# Designing a minibinder against a DUF1801 domain

The starting design is an 85-residue minibinder that lays a strand and a helix against a DUF1801 domain-containing protein from Gammaproteobacteria.

Target: MKYGGVLFSRARPFGGVFAYAGHVSLELSQGASLDDPYAVLEGGGKQRRHIKLRTLDDIETRQVAHYLRSAATLAE

Starting design: DEDLIFEIVFEDEEEVPKKVSPEFLEIKVAVVILFVQEFGGKDKKTRRRVLKLLRLLKKYFKNPNFFSENFELFFKLLEEEEEEQ

In silico complex, binder last:
């Protein structure tokens, strides 16, 4: 089930954050094109990847700021 | 000296999902606030929508001090917006 989300955009949407029953998903539209130095990107799509977050601490330990910066740069 | 412009788009009405645990709503809001702080969400329209979301969901937060402790600048901006109104 997908609750209404929050999308992050520059020229176009590049990601979003969605709360589900068992986790929060940070979705990255071009995730396959990102380096994954912390090994937290999941997903089997052609381009889309996500990061699962289950605690507030995961925002830091799963390097959300890093991936947001990388995705925003790619979305130019 | 061109500013990068980032936009936050809410897809649905800002309602509390019936089957989502409050801690996951907290995480969602924290990610949104992080984005605003990191990427220059200084646009008043964007800040007001984030504030509305925060006010709507704050009664469900397990740790409301997390936000004040970790997002001090954002809460200062919230106080400034309320004083201007």
């Amino acid at each position: 089930m997908k609750y209404g989300g929050v999308l992050f955009s520059r020229a176009r949407p590049f990601g979003g954050v969605f709360a589900y029953a068992g986790h929060v998903s940070l979705e990255l539209s071009q995730g396959a094109s990102l380096d994954d130095p912390y090994a937290v990107l999941e997903g089997g799509g052609k381009q889309r990847r996500h990061i699962k977050l289950r605690t507030l601490d995961d925002i830091e330990t799963r390097q959300v700021a890093h991936y947001l910066r990388s995705a925003a740069t790619l979305a130019e | 000296d061109e500013d990068l412009i980032f936009e936050i788009v809410f897809e649905d009405e800002e309602e509390v999902p019936k089957k989502v645990s409050p801690e996951f709503l907290e995480i969602k809001v924290a990610v949104v606030i992080l984005f605003v702080q990191e990427f220059g969400g200084k646009d008043k329209k964007t800040r007001r929508r984030v504030l509305k979301l925060l006010r709507l969901l704050k009664k469900y937060f397990k740790n409301p001090n997390f936000f004040s402790e970790n997002f001090e600048l954002f809460f200062k901006l919230l106080e400034e917006e309320e004083e201007e109104q």

The binder's strand pairs with the target's edge strand, E7 with target S9 and V9 with target L7. Its first helix presents F24, I27, V31, F35 and F39 to a largely hydrophobic surface, while E38 forms a salt bridge with target R69.

Nothing here is measured: the structures and all effects on binding come from a model's predictions. Each design is compared with the parent, the best design up to that point.

## The N-terminus and the helix face

What does D1->S do at the tip of the binder?

Prediction: It is tolerated, with no real change. Neither aspartate nor serine holds a steady contact with the target, and the parent stays.

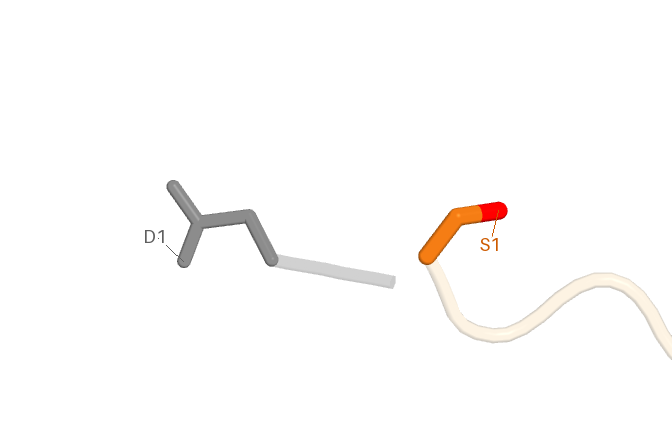
D1->S, with the old binder overlaid on the new pose and no target residue near enough to draw; close-ups show old side chains in gray, new ones in orange and target residues in blue. Here and below, any dashes link polar atoms that lie close in one sampled model; the text counts only contacts that most of the models share.

What about F24->V/V31->L, along the helix?

Prediction: The calculation disfavors the pair. Valine keeps target G22 and H23 and finds A19, but gives up the ring's reach to A21, V24 and R54. Binder L31 trades target F8 for L53, and the binder's F6 also changes partners. Either mutation could be responsible.

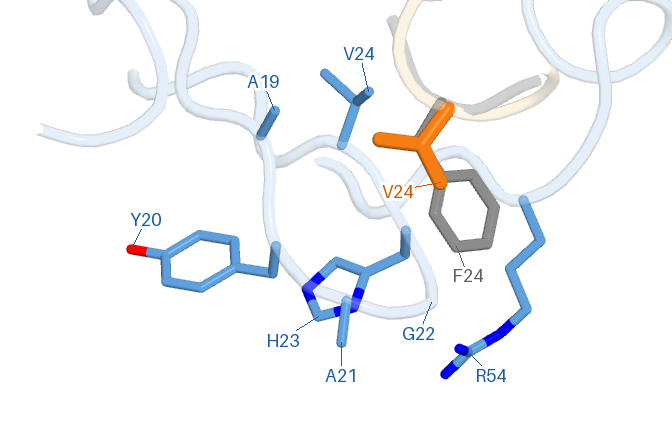
F24->V beside target A19 to V24 and R54.

How does D3->A/F6->L/V16->M/F35->V fare?

Prediction: It is a gain, and becomes the parent. Binder L6 lies against target V6 and F8, where phenylalanine met R10, F14 and A72. Binder V35 keeps target F8 and swaps F14 for L68; A3 only grazes the target, and M16 has no steady contact.

The strand also slides by two residues, so binder I5 now pairs with target S9, E7 with L7, and V9 with G5. Smaller side chains may permit this register, but no single mutation can be credited.

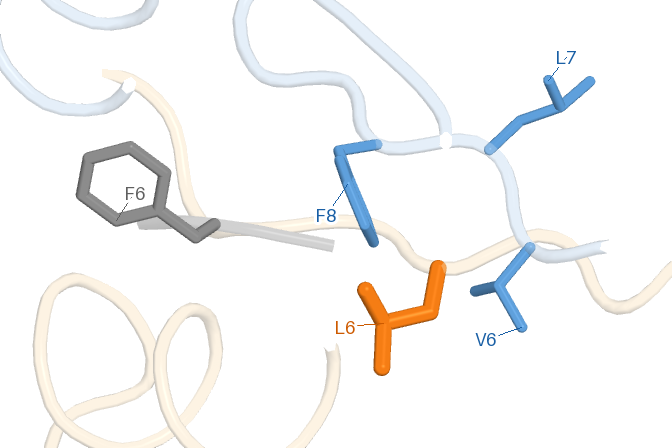
F6->L near target V6, L7 and F8, with the old binder overlaid on the new pose.

Does shortening one side chain, L34->V, matter?

Prediction: The effect is neutral, and the parent stands. Valine retains target A65 but loses L68, while binder E38 and F39 add contacts with target R69 and R10. Leucine's extra reach appears dispensable.

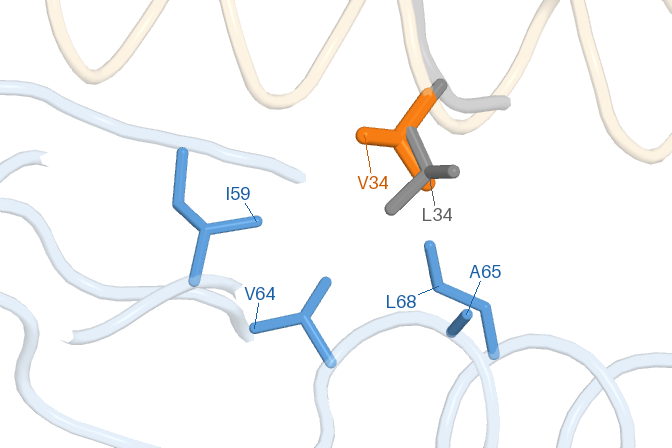
L34->V facing target I59, V64, A65 and L68.

What follows from L6->R/E11->D/K28->R/F39->Y?

Prediction: The result is a loss. Binder R6 bonds to the backbone of target L7 but abandons leucine's contacts with V6 and F8, and the pairing of binder I5 with target S9 disappears. Binder Y39 keeps target A72 and adds R10, losing F14, L68 and R69. New contacts from binder D11 to target K2, and R28 to the target G4 backbone, apparently cannot replace the hydrophobic packing.

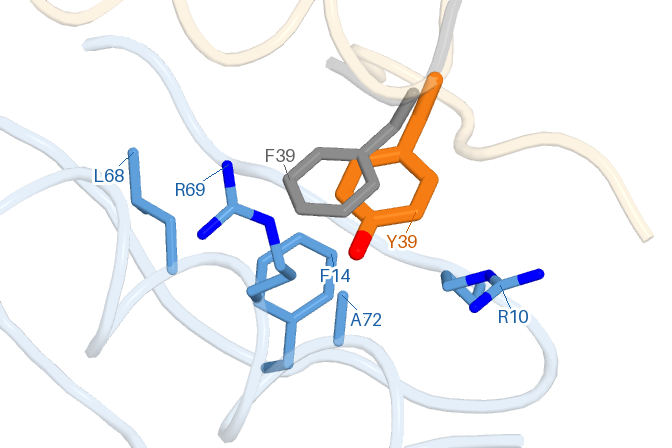
F39->Y among target R10, F14, L68, R69 and A72.

## The middle of the helix and its neighbors

What happens with V9->A/V31->Q?

Prediction: This is a large loss, and the model cannot place the binder with confidence. In the parent, binder V9 rests against target G5 and L7, and V31 against target V17 and I59. Trimming the first and putting an amide into the second's hydrophobic site are both plausible causes.

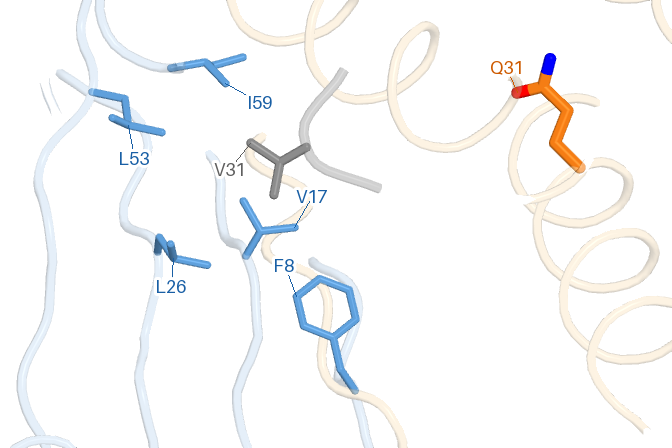
V31->Q, overlaid on the parent's pose, near target F8, V17, L26, L53 and I59.

And V31->H/F66->L?

Prediction: The pair is strongly disfavored. Histidine keeps target V17 and I59 and adds L26 and L53, but binder I27 loses target L53, and binder L66 leaves target L56. A polar ring among hydrophobic side chains may cost more than its contacts earn, though the loss at position 66 could contribute too.

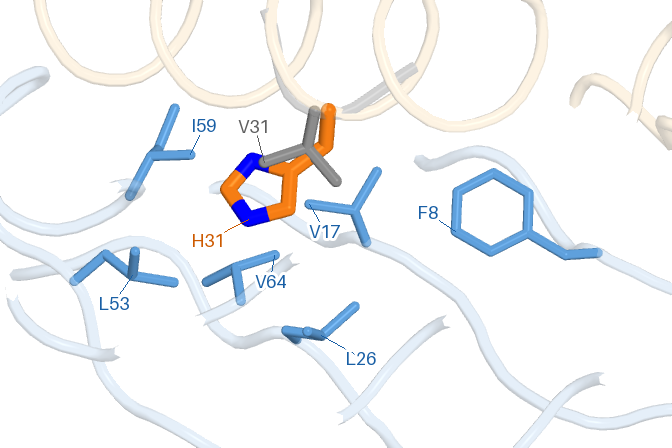
V31->H among target F8, V17, L26, L53, I59 and V64.

How does the helix take I27->L/A30->W?

Prediction: Both together are tolerated, without displacing the parent. Leucine preserves isoleucine's contacts with target V24, L53 to L56, and I59. Tryptophan settles against target L56, which alanine only brushed, yet the added bulk brings no evident benefit.

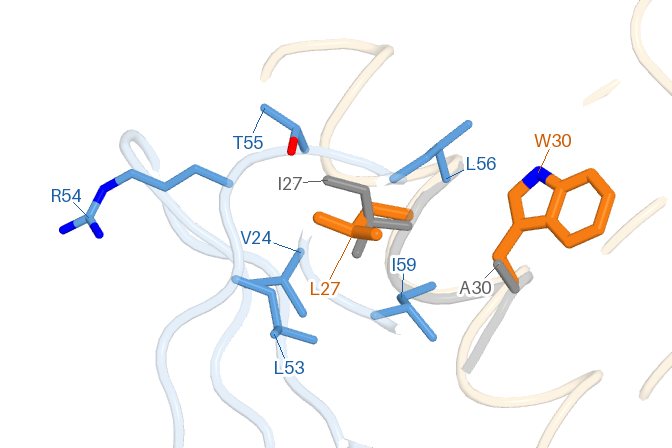
I27->L/A30->W beside target V24, L53 to L56, and I59.

What about A3->E/E7->V/L25->Q/A30->N?

Prediction: Little changes, so the parent remains. Binder V7 keeps its backbone bond to target L7, though the side-chain contact goes. Positions 3 and 25 still only skim the target, and N30 meets target L56. These positions seem permissive.

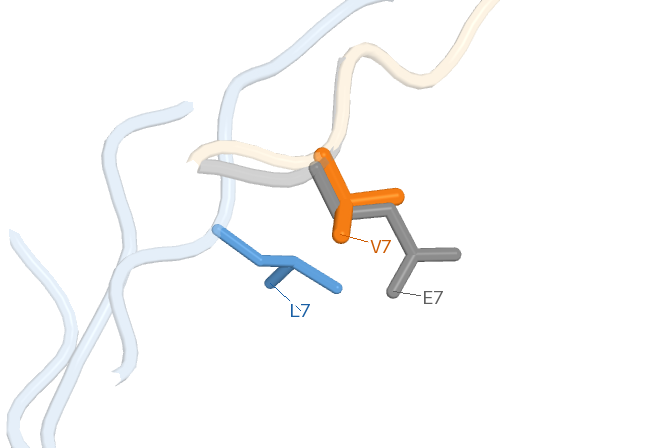
E7->V next to target L7.

What does K28->T do on its own?

Prediction: It is advantageous, and gives the new parent. Threonine keeps target V17 and gives up lysine's packing against A19. Binder E11 gains a backbone bond to target Y3, which M16 now also contacts, while a few peripheral contacts lapse. Removing a long, charged side chain from beside hydrophobic residues may let this edge settle.

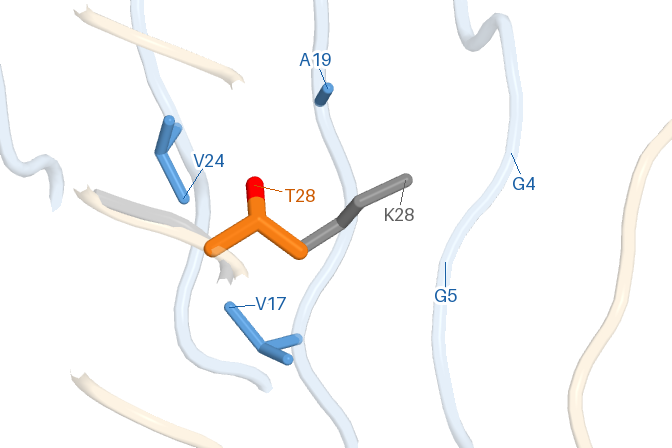
K28->T near target G4, G5, V17, A19 and V24.

## The strand, its loops and the helix ends

How does E7->G/E26->L compare?

Prediction: The calculation returns a loss. Glycine keeps the backbone bond to target L7 but has no side chain to lay against it, and binder E11 loses its bond to target Y3. Position 26 merely grazes target L56 either way. Since valine at position 7 was tolerated without that side-chain contact, glycine's flexibility is the likelier problem.

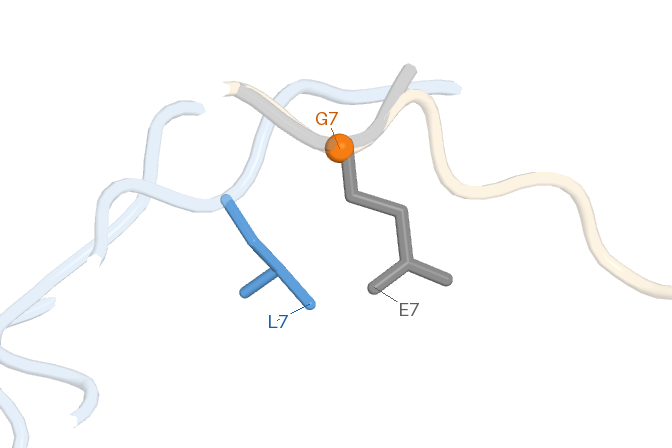
E7->G next to target L7.

What if two phenylalanines change, F10->R/F39->M?

Prediction: The pair is predicted to be damaging. Arginine loses the ring's light touch on target Y3 and G4, and the bond between binder E11 and target Y3 goes. Methionine retains target F14, L68 and A72 and makes a backbone hydrogen bond to R10, but loses R69. Both designs that replace binder F39 fall behind, though neither isolates it.

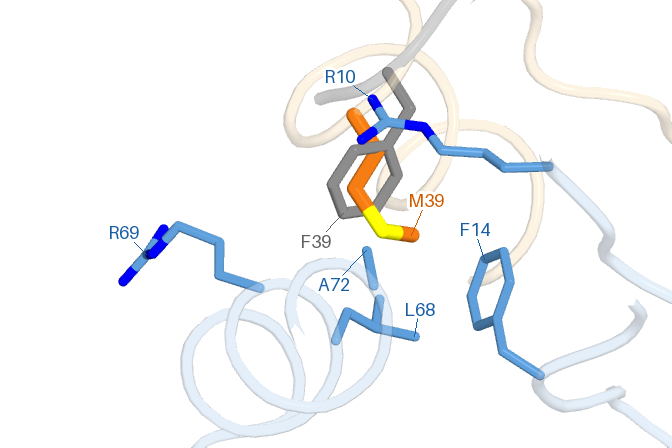
F39->M among target R10, F14, L68, R69 and A72.

Does A3->Q/E23->S make a difference?

Prediction: It is effectively neutral, leaving the parent in place. Glutamine brushes target S9 and R10 as alanine did. Serine drops glutamate's faint contacts with target R54 to L56, which seem to contribute little here.

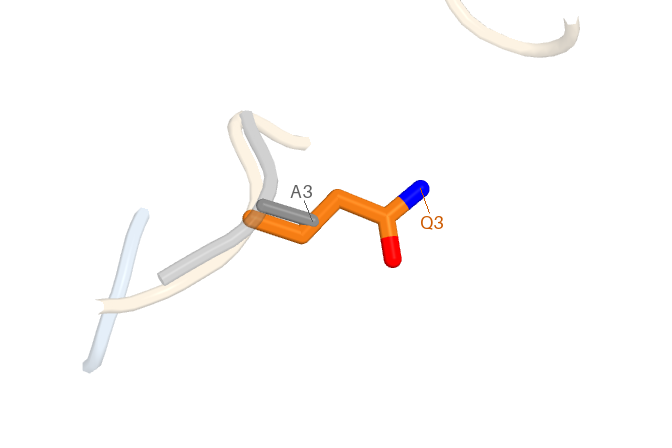
A3->Q, with no target residue near enough to draw.

What comes of A3->Q/V9->S/E23->Q/V31->Y?

Prediction: The loss is large, with no reliable binding pose. Glutamine at binder position 3 has just been tolerated, as has a change at 23, so suspicion falls on 9 and 31. Serine removes a hydrophobic partner for target L7, and tyrosine may be too large for valine's place against target V17 and I59.

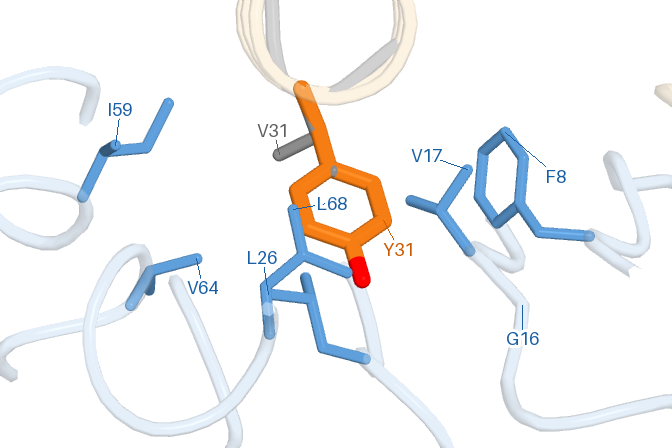
V31->Y near target F8, G16, V17, L26, I59, V64 and L68.

And L4->D/E7->K/V9->A/L34->V?

Prediction: This design is disfavored. Binder D4 leaves target F14 for R10 and sits near the like charge of target E76. The strand returns to its starting register, K7 pairing with target S9 and A9 with target L7. Binder V34 again loses target L68, but that mutation was neutral alone, which points toward the other three.

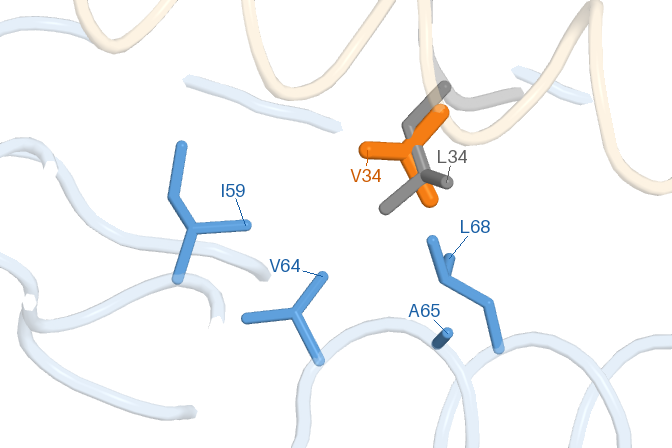
L34->V facing target I59, V64, A65 and L68.

What does D1->S/I5->K do?

Prediction: It yields a gain and becomes the parent. Lysine keeps the backbone bond to target S9 while losing isoleucine's packing there, and serine now grazes target R10. Binder F10 gains target G4 and binder L53 gains target V6, although binder E11 loses its bond to target Y3. D1->S was neutral on the starting design, which hints at the lysine, but the contacts offer no clear explanation.

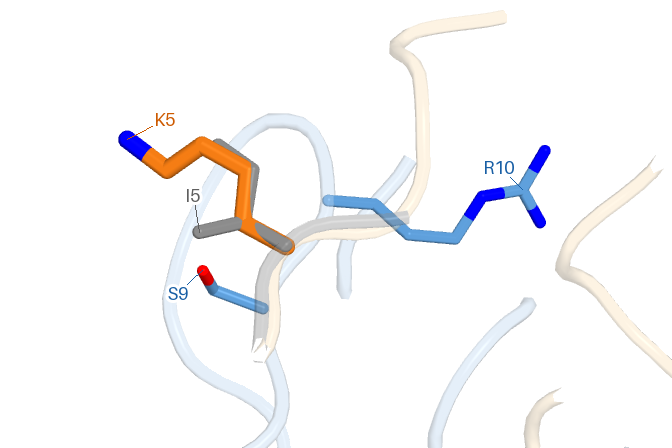
I5->K beside target S9 and R10.

How does V9->L/T28->L fare?

Prediction: The calculation favors it, and it replaces the parent. Binder L9 keeps the backbone bond to target G5 but loses the contact with L7, while binder F10 gains target G5. Binder L28 lightly touches target G4 to V6, V17 and A19. It may fill space between the binder's helix and the target's edge strand, though the two leucines cannot be judged separately.

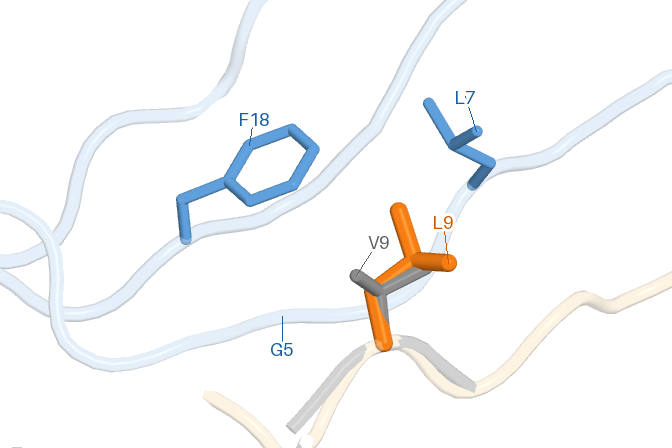
V9->L near target G5, L7 and F18.

## What the target asks of a binder

That last design is the best overall, with a confidently modelled interface and a large predicted gain over the start.

Final design: SEALKLEILFEDEEEMPKKVSPEFLEILVAVVILVVQEFGGKDKKTRRRVLKLLRLLKKYFKNPNFFSENFELFFKLLEEEEEEQ

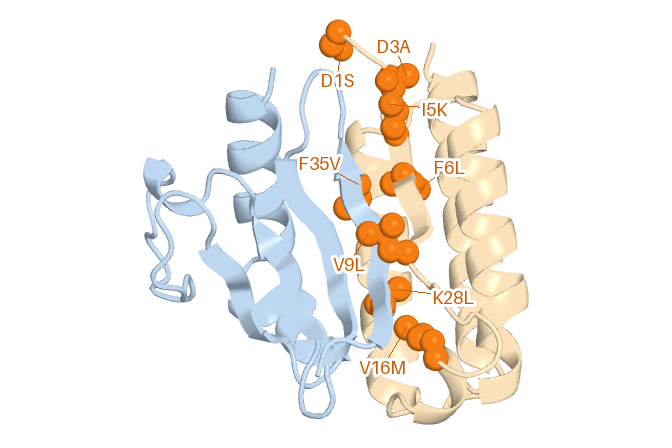
The final complex, with the target in pale blue, the binder in pale orange and side chains that differ from the start as orange spheres.

The predictions favor a binder strand that extends the target's sheet, with positions 5, 7 and 9 paired to target S9, L7 and G5. Binder L4 covers target F14, and L6 covers target V6 and F8. Position 9 does best as valine or leucine, while 5 accepts lysine.

On the binder's helix, they favor aromatic F24 against target G22 to V24 and R54, and isoleucine or leucine at 27 against target L53 to L56 and I59. Compact V31 sits on target V17 and I59, V35 on target F8 and L68, and F39 on target L68, R69 and A72. Position 28 does better uncharged, as threonine or leucine. Binder E38 supplies the salt bridge to target R69 and F66 covers target L56, while binder positions 3, 23, 25, 30 and 34 allow some variation.

Above all, the predictions argue against larger or polar residues at binder position 31 and small ones at 9. They also discourage aspartate at 4, arginine at 6, glycine at 7, and replacing F10, F24, F39 or F66. Each warning comes from mutations made in combination, so no single substitution is established as the cause.